The target was an HTH CENPB-type domain-containing protein from Trichoderma, or possibly one domain of it: MPEYTEDNVLSALKDIESGLSQRKASQRWKVPRATLQKRLSGGVTRRQANEHKQRLSKDKEHHLAQWILASDELGFPPSYQEVRDFAAKVVKAGGDDEPLGKAWLENFIRRNTQLKNVKWPHLKGAEGAS

The starting design was a 93-residue minibinder: MIELSEERKKRFIKRMKAFLADALQAAGGLPEDLEDAKKEFRKLFGLVKGLPKEGERMVKVADLLYKRYGKKAADMTLDEVEKLVEEAFKEVQ

In silico complex, binder last:
């Protein structure tokens, strides 16, 4: 019986994620297809998989972006914390009570590139640091 | 009060109409989004000289369209809801 290691399994899974078929990954790394299928379907719980999804839908991120841009137009863009607080209310309304981390905010701005030109109070300059 | 050029007022109103359309589309499952949007309309429009009446109209349009469509707005495209918002603006004072 061919023996296989966890490293072989992880390498096969990485190749499948990159587009290699389960059959070819099994052959390449000498890992049974059933093992790979179990890992692909049961590697995380259904709850864990849902929790790794984007915290806000695209529609709700669009809501936040329009509010931020409108507020910036008035010369009063919200702070990063105010955006996180507002977003937290939206995720809570959708049943997600977990707080939004700092990384979420950075990714939100990256996903919504029009926000890069906003004159964020946190980023306005050194005079705000004191 | 904040003074904006006419061009900037038009851009601000356009963004807030888009925000309203998104809030109405989402409100079928999340009515809190609409109430939060209405509070924000009163707050932001109230800061701009010459726009508090437009803020009141935005709230009236939100209430009118939510009563008229409710959860059905979630089954419309954003373009369809934006068109309803523009049409409702003609109906309210």
């Amino acid at each position: 019986m061919p023996e296989y290691t966890e490293d072989n399994v992880l390498s096969a899974l990485k190749d499948i994620e990159s587009g290699l078929s389960q059959r070819k990954a099994s052959q390449r790394w000498k890992v049974p297809r059933a093992t790979l299928q179990k890992r692909l379907s049961g590697g995380v719980t259904r709850r864990q998989a849902n929790e790794h999804k984007q915290r806000l839908s695209k529609d709700k991120e669009h809501h936040l972006a329009q509010w931020i841009l409108a507020s910036d137009e008035l010369g009063f863009p919200p702070s990063y914390q105010e955006v996180r607080d507002f977003a937290a209310k939206v995720v809570k309304a959708g049943g997600d009570d977990e707080p939004l981390g700092k990384a979420w905010l950075e990714n939100f701005i990256r996903r919504n590139t029009q926000l890069k030109n906003v004159k964020w109070p946190h980023l306005k300059g050194a005079e705000g640091a004191s | 009060m904040i003074e904006l050029s006419e061009e900037r007022k038009k851009r601000f109103i356009k963004r807030m109409k888009a925000f309203l359309a998104d809030a109405l589309q989402a409100a079928g499952g999340l009515p809190e989004d609409l109430e939060d949007a209405k509070k924000e309309f009163r707050k932001l429009f109230g800061l701009v000289k010459g726009l508090p009446k437009e803020g009141e109209r935005m709230v009236k349009v939100a209430d009118l369209l939510y009563k008229r469509y409710g959860k059905k707005a979630a089954d419309m495209t954003l373009d369809e809801v934006e068109k309803l918002v523009e049409e409702a603006f003609k109906e309210v004072q």

The site was mostly helical, with the target's nonpolar Trp67, Ala70, Leu74 and Phe86 lying among charged residues such as Lys60, Glu73 and Lys89. All structures and binding effects here were computed, and none was measured. Each variant was made from the best design so far, the template, and compared with it.

We began with Arg15Trp+Phe19Thr in the binder's first helix, where Arg15 rested on target Leu69 and Ala70, and Phe19 on His63 and Trp67. Judged against the template, the predicted hold was looser. No reliable pose emerged, so either the added bulk or the lost aromatic ring could have been responsible.

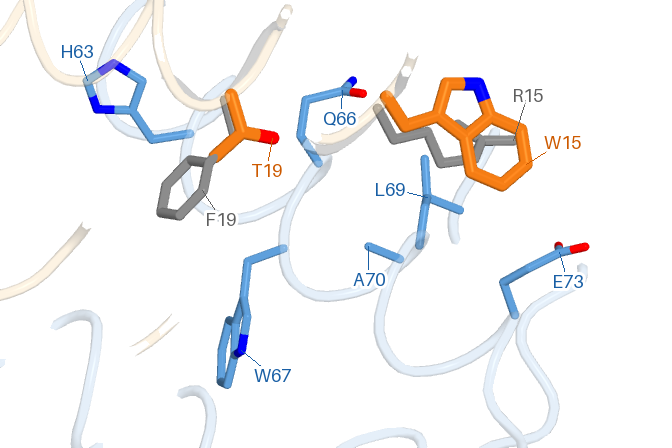
Arg15Trp+Phe19Thr is overlaid on the template's pose near target His63, Trp67, Leu69 and Ala70, with old side chains gray, new ones orange and target residues blue. These views use one predicted model apiece and draw its polar contacts as dashes; the discussion ignores those that don't recur across predictions.

Arg8His changed a first-helix arginine that made a salt bridge with target Glu73 and a hydrogen bond to its backbone. Predicted affinity decreased. The binder's placement was uncertain, but a shorter, mostly neutral histidine probably could not supply an attraction that helped this particular template.

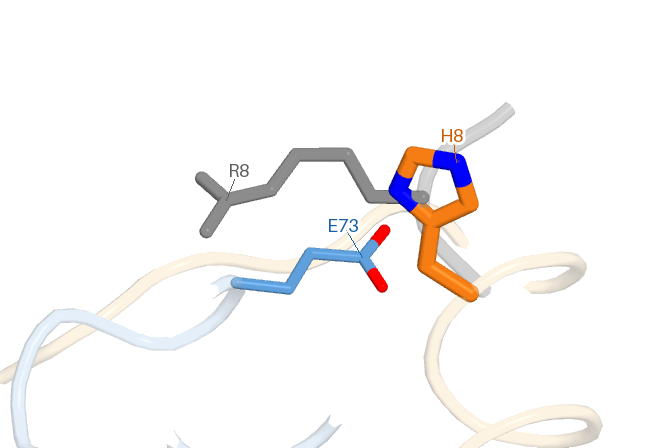
Arg8His is shown beside target Glu73.

In Ala18Thr+Leu30Val, the original alanine grazed target Gln66, while the leucine, in a loop, lay against Ala93. The pair hurt modelled binding. Without a dependable pose, neither substitution could be singled out.

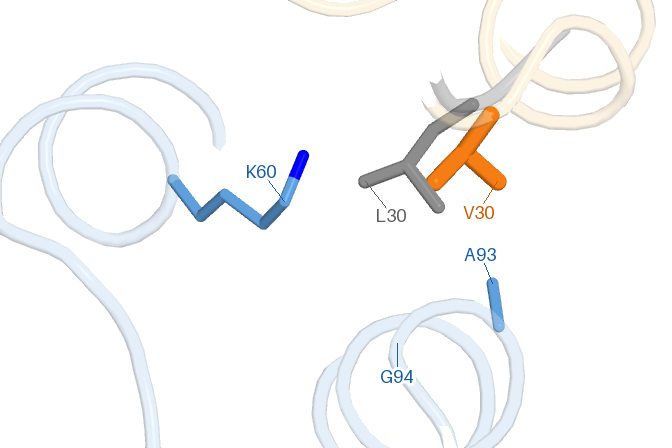
Leu30Val is overlaid on the template's pose near target Lys60, Ala93 and Gly94.

Phe19Asn+Asp33Gln replaced the ring lying on target His63 and Trp67, along with a second-helix aspartate paired with Lys60. The computed hold was looser, and the geometry unresolved. Small, polar asparagine may have covered Trp67 poorly, although its effect was not isolated.

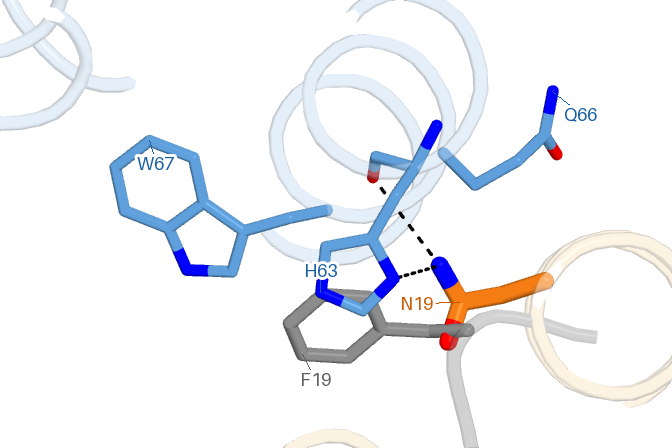
Phe19Asn is shown with target His63, Gln66 and Trp67.

Next came Met16Val+Val48Tyr. Binder Met16 brushed target Ala70 from the first helix, and Val48 met Leu74 from a loop. Predicted affinity fell, with no trustworthy pose to inspect. Valine suits helices less well than methionine, and tyrosine needs more room than valine, so either might have contributed.

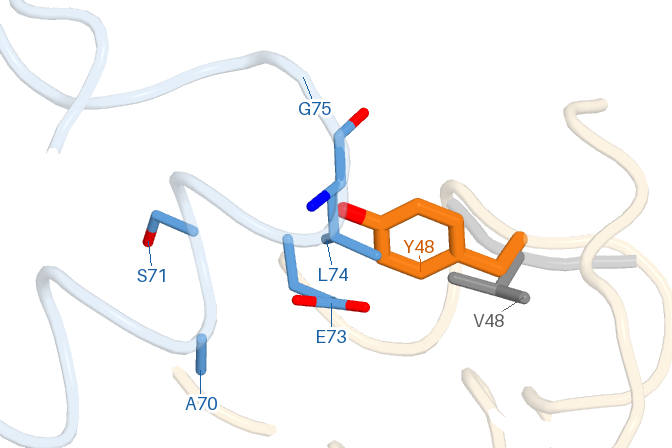
Val48Tyr is overlaid on the template's pose near target Ser71, Glu73 and Leu74.

Leu44Val shortened a second-helix side chain that leaned on target Leu74. It hurt predicted binding. The new contacts were uncertain, but valine plausibly lacked the reach for this nonpolar contact or supported the helix less well.

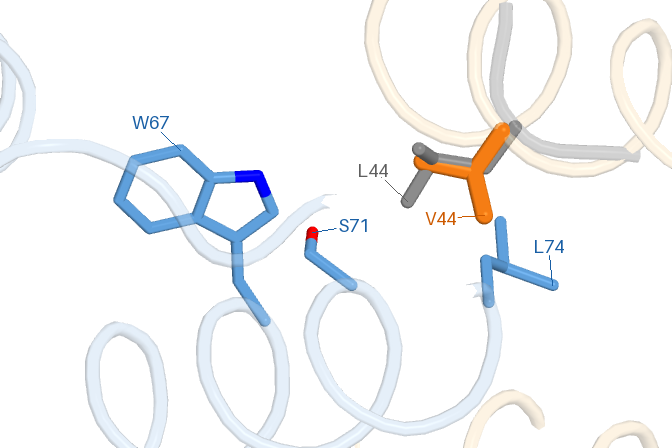
Leu44Val is overlaid on the template's pose beside target Trp67, Ser71 and Leu74.

Arg11Tyr+Phe19Trp altered a first-helix partner of target Glu73 and the ring against His63 and Trp67. The modelled hold was looser than the template's, and the binder could not be placed reliably. Tryptophan may have been too large, though the tyrosine could also have been responsible.

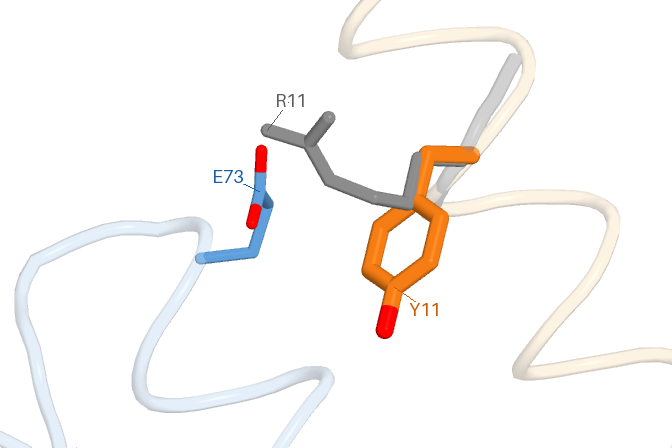
Arg11Tyr is overlaid on the template's pose beside target Glu73.

Leu47Lys+Leu78Lys changed leucines in the second and fifth helices that lightly touched target Leu74 and His62, respectively. Computed affinity decreased. No clear pose explained this, but adding charges at nonpolar positions might have disturbed the interface or the binder's own packing.

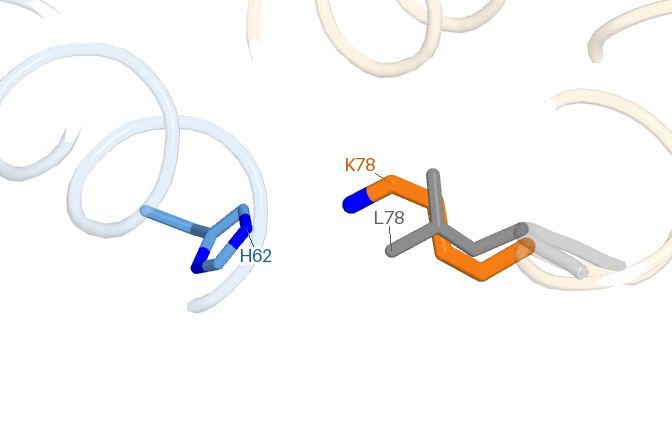
Leu78Lys is overlaid on the template's pose near target His62.

Arg11Lys+Ala23Val lay in the first helix, where Arg11 formed a salt bridge with target Glu73 and Ala23 grazed His63. The pair helped predicted binding and became the template.

Neither new residue touched the target steadily. Instead, binder Arg15 paired with Glu73, binder Asp75 gained packing and a salt bridge with target Lys24, and binder Arg8 lost its hydrogen bond to the Glu73 backbone. The benefit may therefore have come indirectly, through a shift in how the binder sat, and could not be assigned to either substitution.

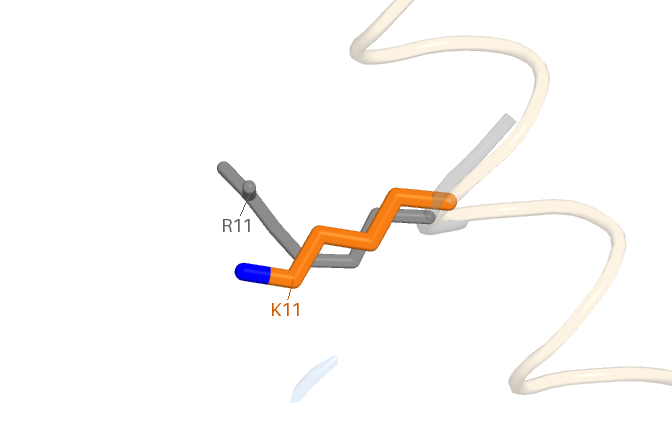
Arg11Lys is shown with the old binder overlaid on the new pose and no target residue close enough to draw.

Phe12Val replaced a first-helix ring covering target Ala70 and Leu74. Against the new template, the predicted hold was looser. No convincing pose resulted, but the smaller valine probably left that nonpolar patch partly uncovered.

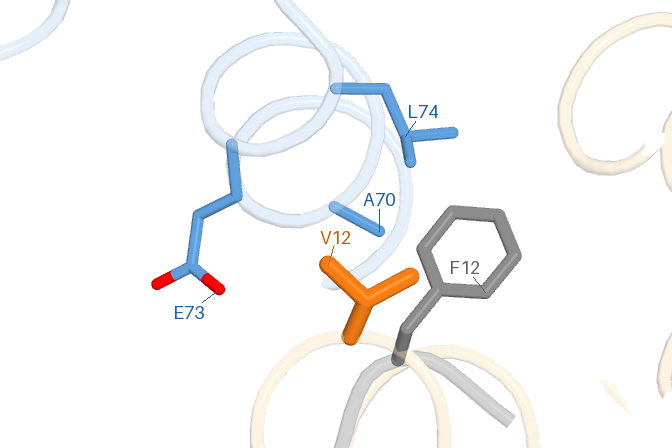
Phe12Val is shown with target Ala70, Glu73 and Leu74.

Asp22Leu came further along that helix. In this template, the aspartate formed a salt bridge with target Lys60, lay against His63 and hydrogen-bonded to the backbone of Leu64. Predicted affinity increased greatly, and the substitution was carried forward.

Leucine nestled among target Lys60, His63, Leu64 and Val90. Elsewhere, binder Arg15 lost its salt bridge to Glu73, Gln25 its hydrogen bond to Lys60, and Asp75 its packing against Lys24. The likely lesson was that filling a largely nonpolar recess outweighed those losses. A carboxylate pays heavily to shed its water, even when it finds polar partners, whereas burying leucine is favorable.

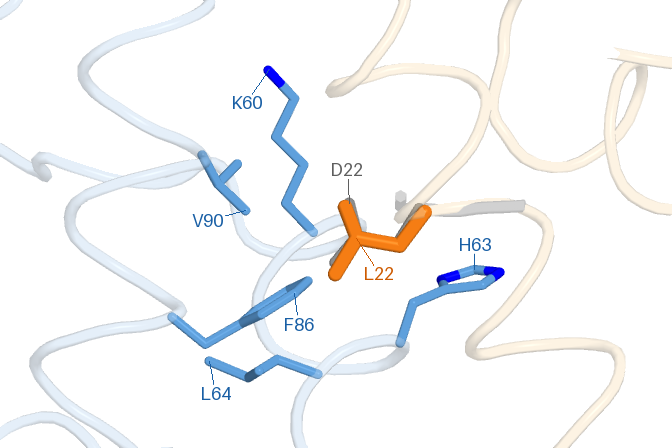
Asp22Leu is shown among target Lys60, His63, Leu64, Phe86 and Val90.

Then came Asp33Val+Glu82Asp. Binder Asp33 now rested on target Lys89, and Glu82, in the fifth helix, hydrogen-bonded to His63. The pair helped computed binding and became the template.

Val33 lay against target Phe86, while Asp82 kept the hydrogen bond and added packing against His63. Binder Leu30 gained contact with target Lys89 and Lys92, and binder Glu32 paired with Lys89, although Leu47 left target Leu74. A nonpolar neighbor for Phe86 and a closer fit at His63 were both plausible reasons, and this variant did not separate them.

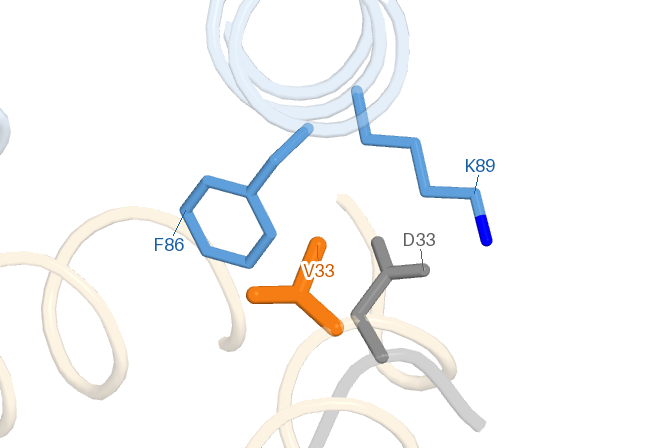
Asp33Val is shown beside target Phe86 and Lys89.

Met16Leu+Gly29Asn changed a methionine now resting on target Ala70 and a glycine that skimmed Ala93 from the end of the first helix. The predicted hold was neither appreciably firmer nor looser, so the template stayed. Leu16 kept the Ala70 contact, Asn29 met Ala93 and hydrogen-bonded to its backbone, and binder Leu47 regained target Leu74. The new hydrogen bond perhaps only replaced one to water.

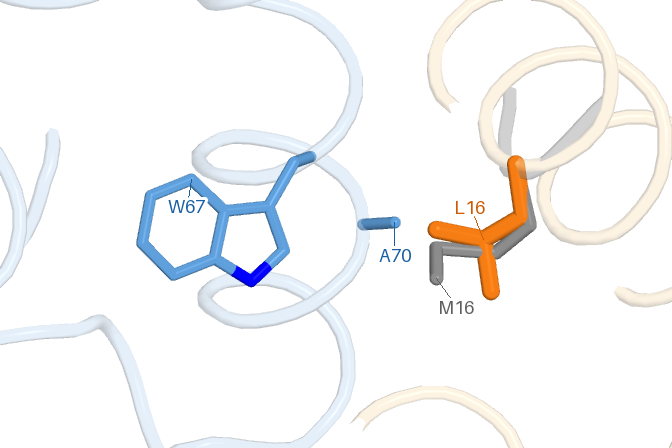
Met16Leu is shown with target Trp67 and Ala70.

In Gln25Leu+Glu32Asp, the first-helix glutamine scarcely reached target Lys60, and the second-helix glutamate paired with Lys89. Modelled affinity roughly matched that of the template, which was retained. Leu25 stayed marginal and Asp32 made no steady contact, suggesting that the lost salt bridge was worth little.

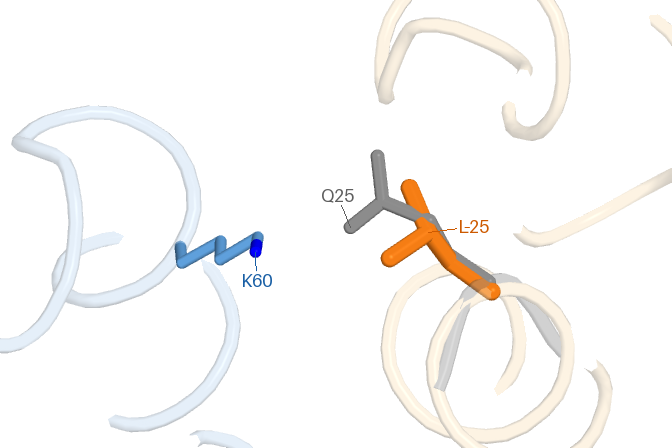
Gln25Leu is shown near target Lys60.

Gly29Ala+Glu40Gln altered the glycine near target Ala93 and a second-helix glutamate that both lay against and hydrogen-bonded to Trp67. The pair neither helped nor hurt predicted binding appreciably and was not kept. Ala29 rested on Ala93, Gln40 preserved both Trp67 interactions, and binder Leu47 again met target Leu74. An amide can also accept a hydrogen bond from tryptophan, so the charge was probably dispensable.

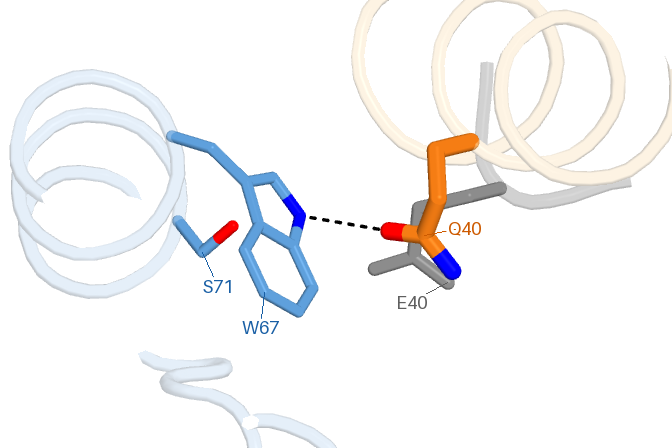
Glu40Gln is shown with target Trp67 and Ser71.

Arg8Glu+Val33Ile reversed the charge paired with target Glu73 and enlarged the side chain on Phe86. The computed hold was about as firm as before, and the template stood. Glu8 had no steady contact, while Ile33 reached target Phe86, Lys89 and Val90. Binder Glu32 lost its salt bridge to Lys89, but Arg15 gained one to Glu73, possibly standing in for Arg8.

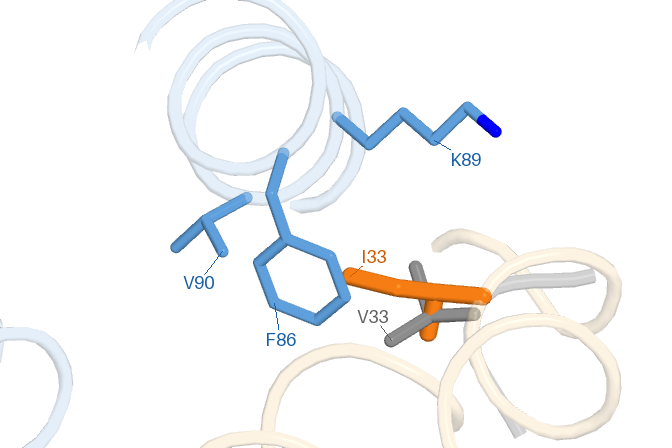
Val33Ile, from the paired variant, is shown with target Phe86, Lys89 and Val90.

Val33Ile was also tried alone, replacing the valine against target Phe86. Predicted affinity about matched the template's, and the substitution was not adopted. Isoleucine again reached Phe86, Lys89 and Val90, binder Ala18 met target His63, and binder Glu32 lost its salt bridge. These changes may have cancelled or simply been small. Comparison with the previous variant suggested that binder Arg8 mattered little in this template.

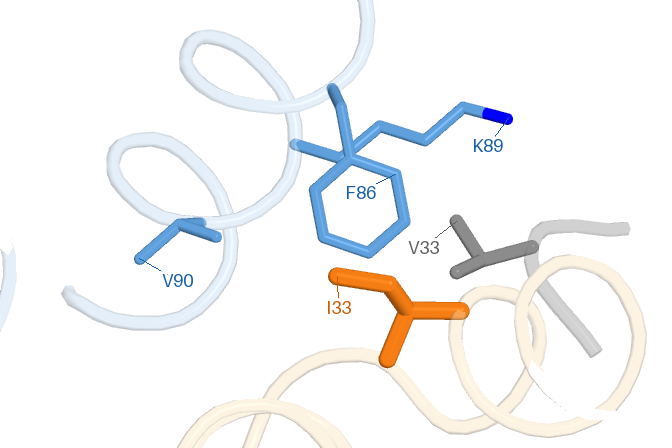
Val33Ile alone is shown with target Phe86, Lys89 and Val90.

The best design overall carried Arg11Lys+Asp22Leu+Ala23Val+Asp33Val+Glu82Asp and was predicted to bind far better than the start, with a confidently modelled interface: MIELSEERKKKFIKRMKAFLALVLQAAGGLPEVLEDAKKEFRKLFGLVKGLPKEGERMVKVADLLYKRYGKKAADMTLDEVDKLVEEAFKEVQ

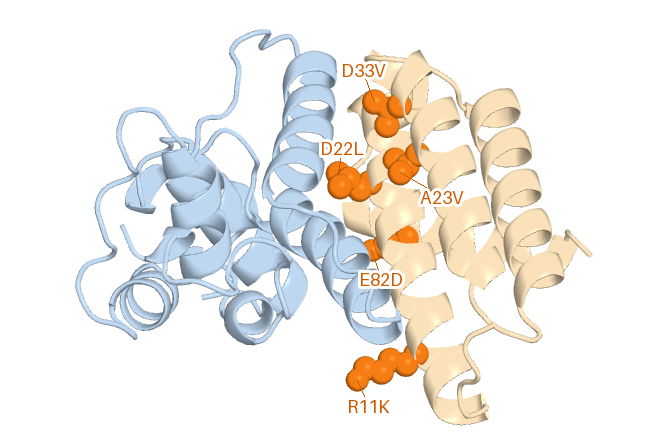
The final complex is shown with the target pale blue, the binder pale orange and side chains that differ from the start as orange spheres.

So what did this target want? Above all, the predictions favored leucine over aspartate at binder position 22, against target Lys60, His63, Leu64 and Val90. They also favored keeping binder Phe12 and Leu44 on target Leu74, and probably Phe19 on Trp67, although that ring was never changed alone. Valine or isoleucine at position 33 suited target Phe86, in company with binder Asp82 at His63, and position 40 accepted either glutamate or glutamine as a partner for Trp67.

The predictions argued against shrinking positions 12 or 44 to valine, or putting lysines at both 47 and 78. Salt bridges from binder positions 8 and 32 appeared negotiable once the nonpolar contacts were in place.